# An antibody Fv against a Bacillales nucleotidyl transferase domain protein

The surface this antibody covers is mostly helical, a mix of aromatic, aliphatic and polar side chains that runs into a short loop. It belongs to a polymerase nucleotidyl transferase domain-containing protein from Bacillales, and the sequence shown may be just one domain of that protein.

Target sequence: MEPEHIDFFIFGSYLYSVNPNDVDLIVIYDSHIYNGTNIFYECFKLINLIEETLGLPVDVTYLSIDEEIETQFVKIVEAKSINDIFNIGINHCK

Starting Fv: VH: QVQLVQSGAEVKKPGASVKVSCKASGYNITDYGMHWVRQAPGQGLEWMGYILPRSGYAKYNEKFKGKATMTSDTSASTAYMELSSLRSDDTAVYYCARFDVEDDALSYWGQGTTVTVSS VL: DIVMTQSPSTLSASVGDRVTITCKASQSVYIFLAWYQQKPGKAPKLLISDATNLQSGVPSRFSGSGSGTEFTLTISSLQPDDFATYFCQQVVYKPLTFGQGTKLEIK

Binder residues are marked VH or VL, and numbering runs sequentially along each chain instead of following an antibody scheme. All structures and outcomes here are computed, and none has been checked by experiment. Each design is made from, and compared with, the best one so far, called the working design.

## CDR-H1 and CDR-H2, facing target E52 to P57

Would VH Y57N be a gain or a loss for binding to the target? A predicted loss. In the starting design, this CDR-H2 tyrosine rests against target P57, a common pairing in which an aromatic face covers a proline ring. With asparagine, the Fv cannot be placed on the target with confidence, so there are no new contacts to inspect. A small amide is probably a poor substitute for the ring, and the tyrosine stays.

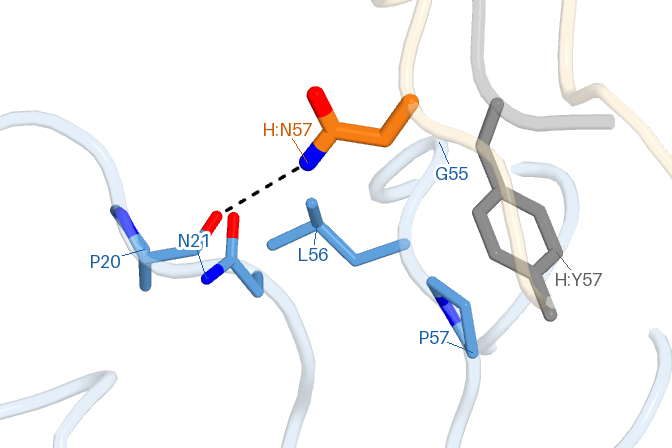
VH Y57N, with the old side chain in gray, the new one in orange, and target residues including G55, L56 and P57 in blue. Here and below, any dashes link polar atoms that lie close in one sampled model; the text follows the consensus of the predictions, so the two can differ.

What does VH G33H do to binding? It is predicted to impair it. This CDR-H1 glycine only grazes target E52, and the histidine design has no dependable bound structure. Glycine fits where other residues cannot, so a plausible reading is that an imidazole ring crowds the site or distorts the loop. The swap is dropped.

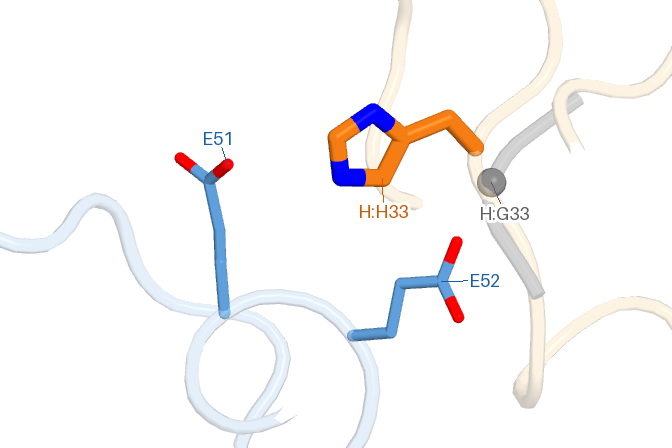
VH G33H beside target E51 and E52.

Does VH D31G make the binder less effective? No, it is modelled as about equally effective. The aspartate, also in CDR-H1, has only marginal contact with target E52, and the same holds for glycine. Removing the side chain and its charge seems to matter little here, and the starting sequence remains the working design.

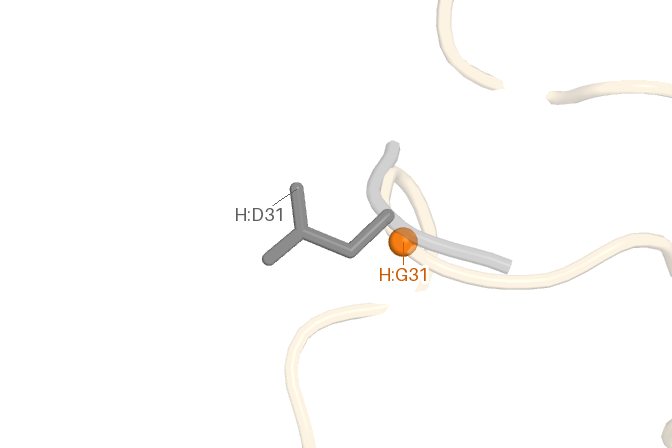
VH D31G, with no target residue near enough to be drawn.

Should VH D31N/Y57R go into an affinity-maturation round? No, the pair is predicted to undermine binding. Beforehand, VH D31 skims target E52 and VH Y57 lies against target P57; afterward, the placement of the Fv is uncertain. The earlier single swaps make the missing tyrosine the likelier cause, but neither new residue is tested alone. Both are left behind.

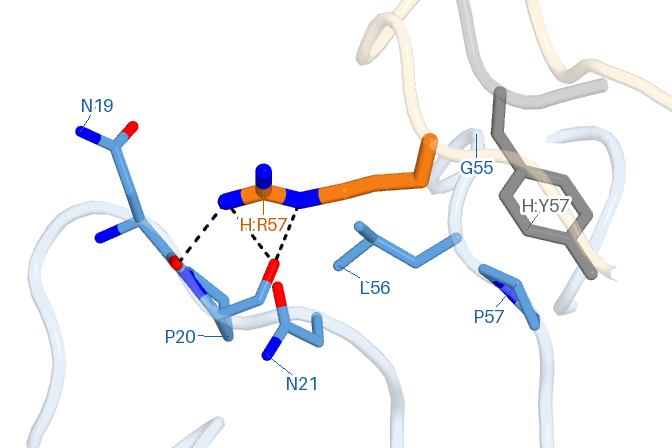
VH Y57R near target N19 to N21 and G55 to P57.

## CDR-H3 on the helix and CDR-H2 on the loop

Is the VH F99Y design a weaker or stronger partner for the target? Much stronger, by prediction. The CDR-H3 phenylalanine sits at the edge of contact with target N48 and E52, and tyrosine adds only a light brush with target F44. Its hydroxyl may suit these partly polar surroundings while the ring fills the same space, but the contacts do not explain so large a gain. VH F99Y enters the working design.

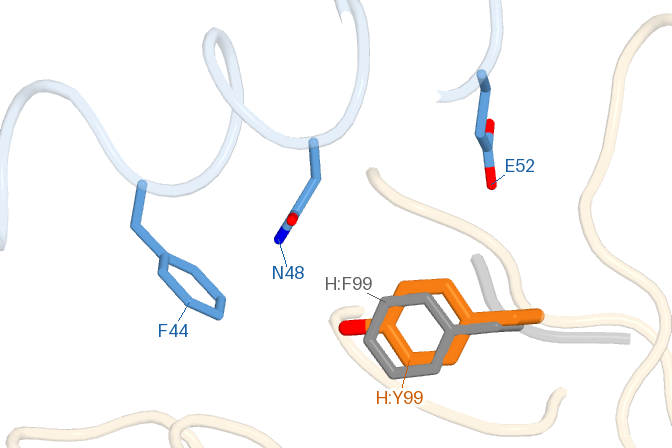
VH F99Y with target F44, N48 and E52.

Is VH Y57S an upgrade? No, it is a steep predicted downgrade. The swap removes the ring that covers target P57, and no trustworthy bound arrangement emerges. Serine, like asparagine, is small and polar, which supports the inference that this spot prefers a broad, flat side chain. The working design keeps VH Y57.

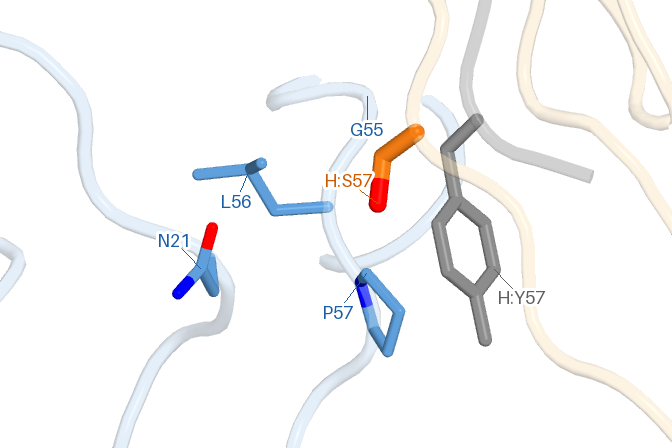
VH Y57S with target N21, G55, L56 and P57.

Would VH S55T/D104S be a gain or a loss for binding? A computed gain. At VH position 55, threonine does what serine does, nestling against target G55 and hydrogen bonding to its backbone. In CDR-H3, VH D104 leans on target F44 and K45 and forms a salt bridge with the lysine, whereas serine hardly reaches either. Elsewhere, VL Y30 gains contact with target Y41 and VL F32 with target K45, while VH V101 loses its backbone hydrogen bond to that lysine.

A salt bridge has to repay the cost of stripping water from its charges, so giving one up need not hurt, and the light chain may settle closer as a result. Neither swap is tested alone, so the credit belongs to the pair, and both are carried forward.

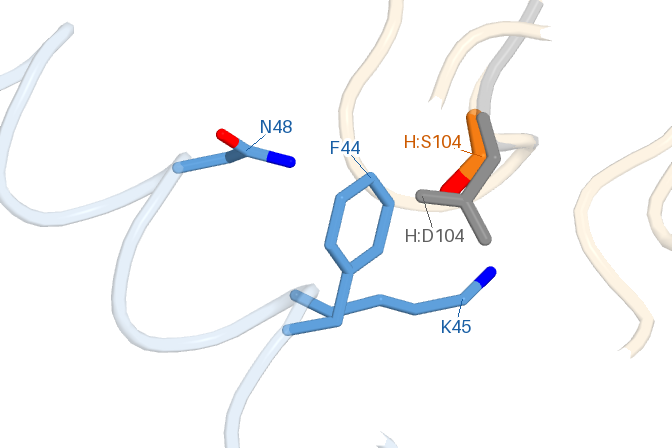
VH D104S with target F44, K45 and N48.

## CDR-L1 near target Y41 and CDR-H2 near target G55

What does VL I31T do to binding? It leaves predicted binding about where it is. The CDR-L1 isoleucine lies against target Y41, and threonine keeps that contact while adding a hydrogen bond to the same residue. The new bond may simply replace one with water, or offset the smaller nonpolar surface. The working design retains isoleucine.

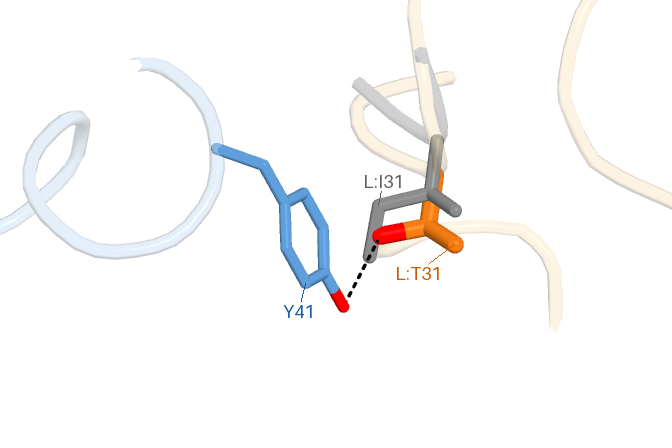
VL I31T next to target Y41.

Does VL Y30W render the binder less effective? No, it is expected to bind about as well. The tyrosine meets target F40 and Y41, while tryptophan keeps Y41 and exchanges F40 for target T37. The larger ring appears to trade one contact for another of similar worth, and it is not adopted.

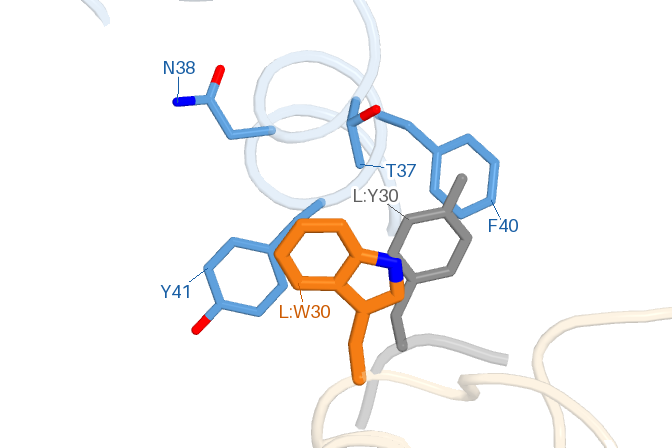
VL Y30W with target T37, N38, F40 and Y41.

Does VH L52D belong in an affinity-maturation round? No, it is predicted to undermine binding severely. The CDR-H2 leucine fits against target E51 and G55, and with aspartate the complex cannot be modelled reliably. The swap takes away nonpolar surface and puts a negative charge near a glutamate, so lost packing and repulsion are both reasonable suspects. Leucine stays.

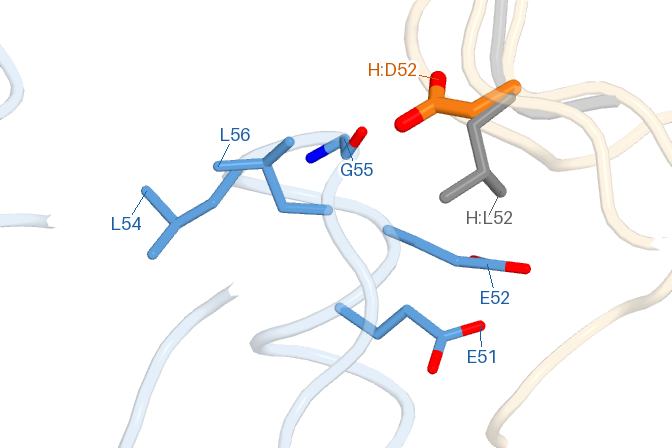
VH L52D laid onto the working design's pose, with target E51, E52, L54, G55 and L56.

Is the VL Y30D design a weaker or stronger partner? Stronger, the prediction suggests. Where tyrosine spans target F40 and Y41, aspartate touches only Y41, and the surrounding contacts shift. The backbone of VL S28 now hydrogen bonds to target Y41, VL V92 also meets that ring, and VH Y99 gains a hydrogen bond to target N48. In exchange, VL I31 lets go of target Y41 and VL V91 of target F44.

The short, charged side chain may help indirectly, by letting target Y41 sit differently among the light-chain loops. VL Y30D joins the working design.

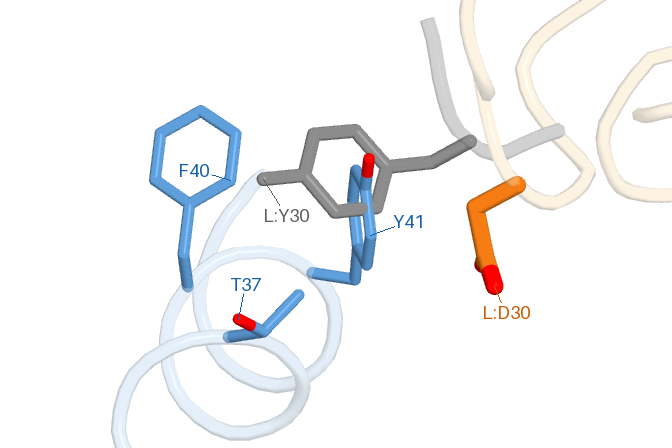
VL Y30D with target T37, F40 and Y41.

Is VL D30L an upgrade? No, it is a large computed downgrade. Leucine reaches target F40 as well as Y41, and VL I31 returns to target Y41. However, the hydrogen bonds from VL S28 to target Y41 and from VH Y99 to target N48 disappear, as does the contact between VL V92 and target Y41.

Tyrosine, tryptophan and leucine all trail aspartate here, which suggests that the arrangement accompanying aspartate is worth more than extra hydrophobic bulk. VL D30 is kept.

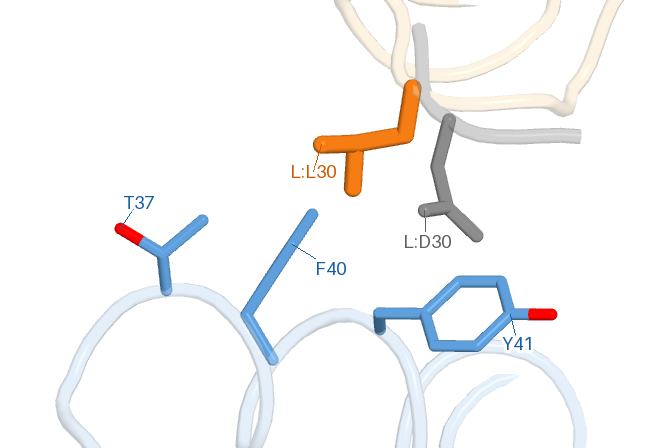
VL D30L with target T37, F40 and Y41.

## From the target loop back to Y41 and K45

Would VH R54Y/Y57N be a gain or a loss? A loss in predicted binding. VH R54 hydrogen bonds to the backbone of target T53, and the tyrosine replacing it leans on target L54 instead. At VH position 57, asparagine gives up target P57 and bonds to the backbone of target G55. The new contacts apparently do not repay the old ones. Since VH Y57N alone already sets back the starting design, the effect of VH R54Y remains unclear, and neither swap is kept.

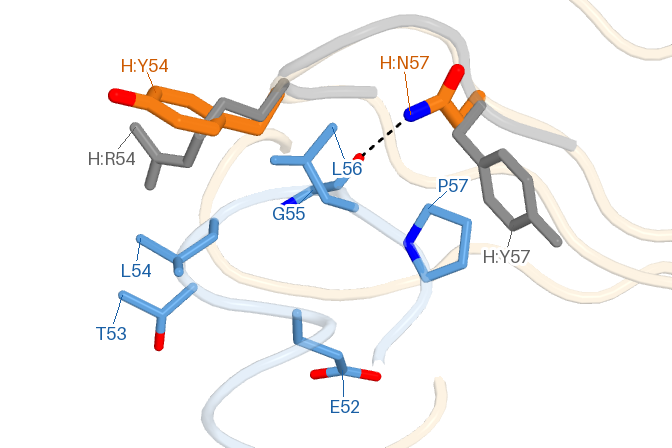
VH R54Y/Y57N along target E52 to P57.

What does VL V29A do to binding? In the model, it leaves binding essentially unchanged. The CDR-L1 valine only brushes target Y41, and alanine has no consistent contact with the target. The hydrogen bond from VH Y99 to target N48 also disappears at no clear cost, so that bond alone is unlikely to explain the results at VL position 30. The working design keeps valine.

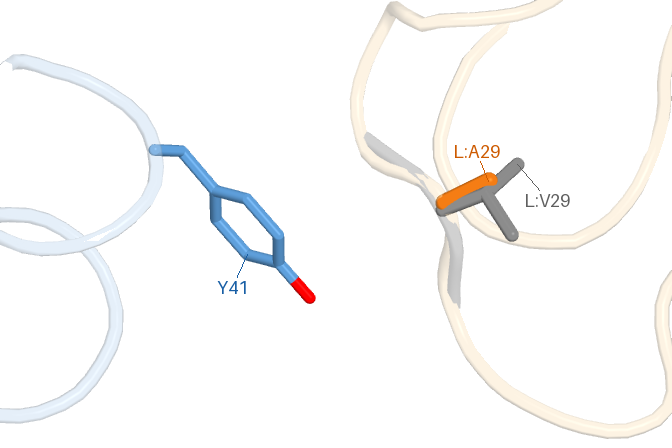
VL V29A near target Y41.

Does VH E102V make the binder less effective? No, its computed binding is about the same. This CDR-H3 residue hydrogen bonds to target K45 through its backbone, which valine does too. A glutamate near a lysine might suggest a salt bridge, but this contact does not use the side chain, which likely explains the tolerance. The swap is not carried forward.

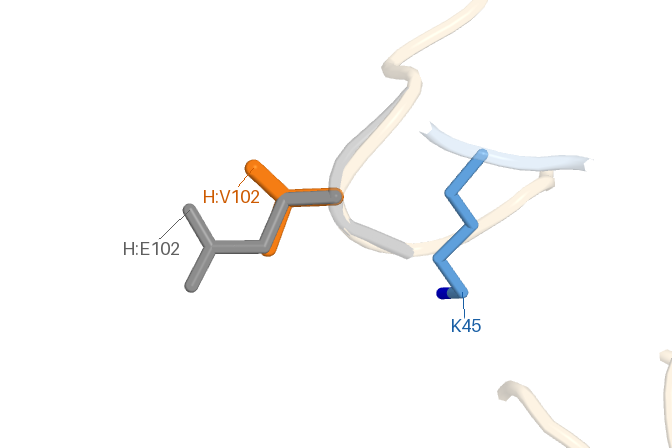
VH E102V beside target K45.

## The whole interface

The best design overall carries VH S55T/F99Y/D104S and VL Y30D. Its predicted binding is far better than that of the start, and its interface is modelled with confidence.

Final Fv: VH: QVQLVQSGAEVKKPGASVKVSCKASGYNITDYGMHWVRQAPGQGLEWMGYILPRTGYAKYNEKFKGKATMTSDTSASTAYMELSSLRSDDTAVYYCARYDVEDSALSYWGQGTTVTVSS VL: DIVMTQSPSTLSASVGDRVTITCKASQSVDIFLAWYQQKPGKAPKLLISDATNLQSGVPSRFSGSGSGTEFTLTISSLQPDDFATYFCQQVVYKPLTFGQGTKLEIK

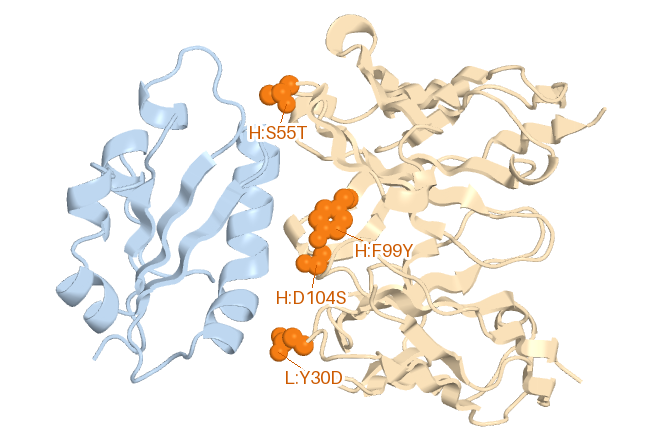
The final complex, with the target in pale blue, the binder in pale orange, and the side chains changed by VH S55T/F99Y/D104S and VL Y30D as orange spheres.

Around the target's loop, the predictions favor an aromatic ring at VH position 57 to cover target P57 and a nonpolar leucine at VH position 52 against target E51 and G55. Hydrogen bonds surround them, from VH Y50 to target E51 and from VH R54 and VH T55 to the target backbone. Glycine is preferred to histidine at VH position 33, whose backbone bonds to target E52 in the final complex.

Along the helix, they favor tyrosine over phenylalanine at VH position 99, with VH V101 lying across the helical face. Target K45 is met by a salt bridge from VL D50 and by the backbone at VH position 102. Serine can replace the acid at VH position 104, at least alongside VH T55. The target's aromatic patch of F40, Y41 and F44 is covered by VL F32, VL V92 and VL Y93, and the favored residue beside them at VL position 30 is a short, charged aspartate.

VH positions 31 and 102 and VL positions 29 and 31 tolerate the single swaps tried but gain nothing clear from them. The predictions advise against a small polar residue at VH position 57, an acid at VH position 52, a bulky ring at VH position 33, and a hydrophobic side chain in place of VL D30.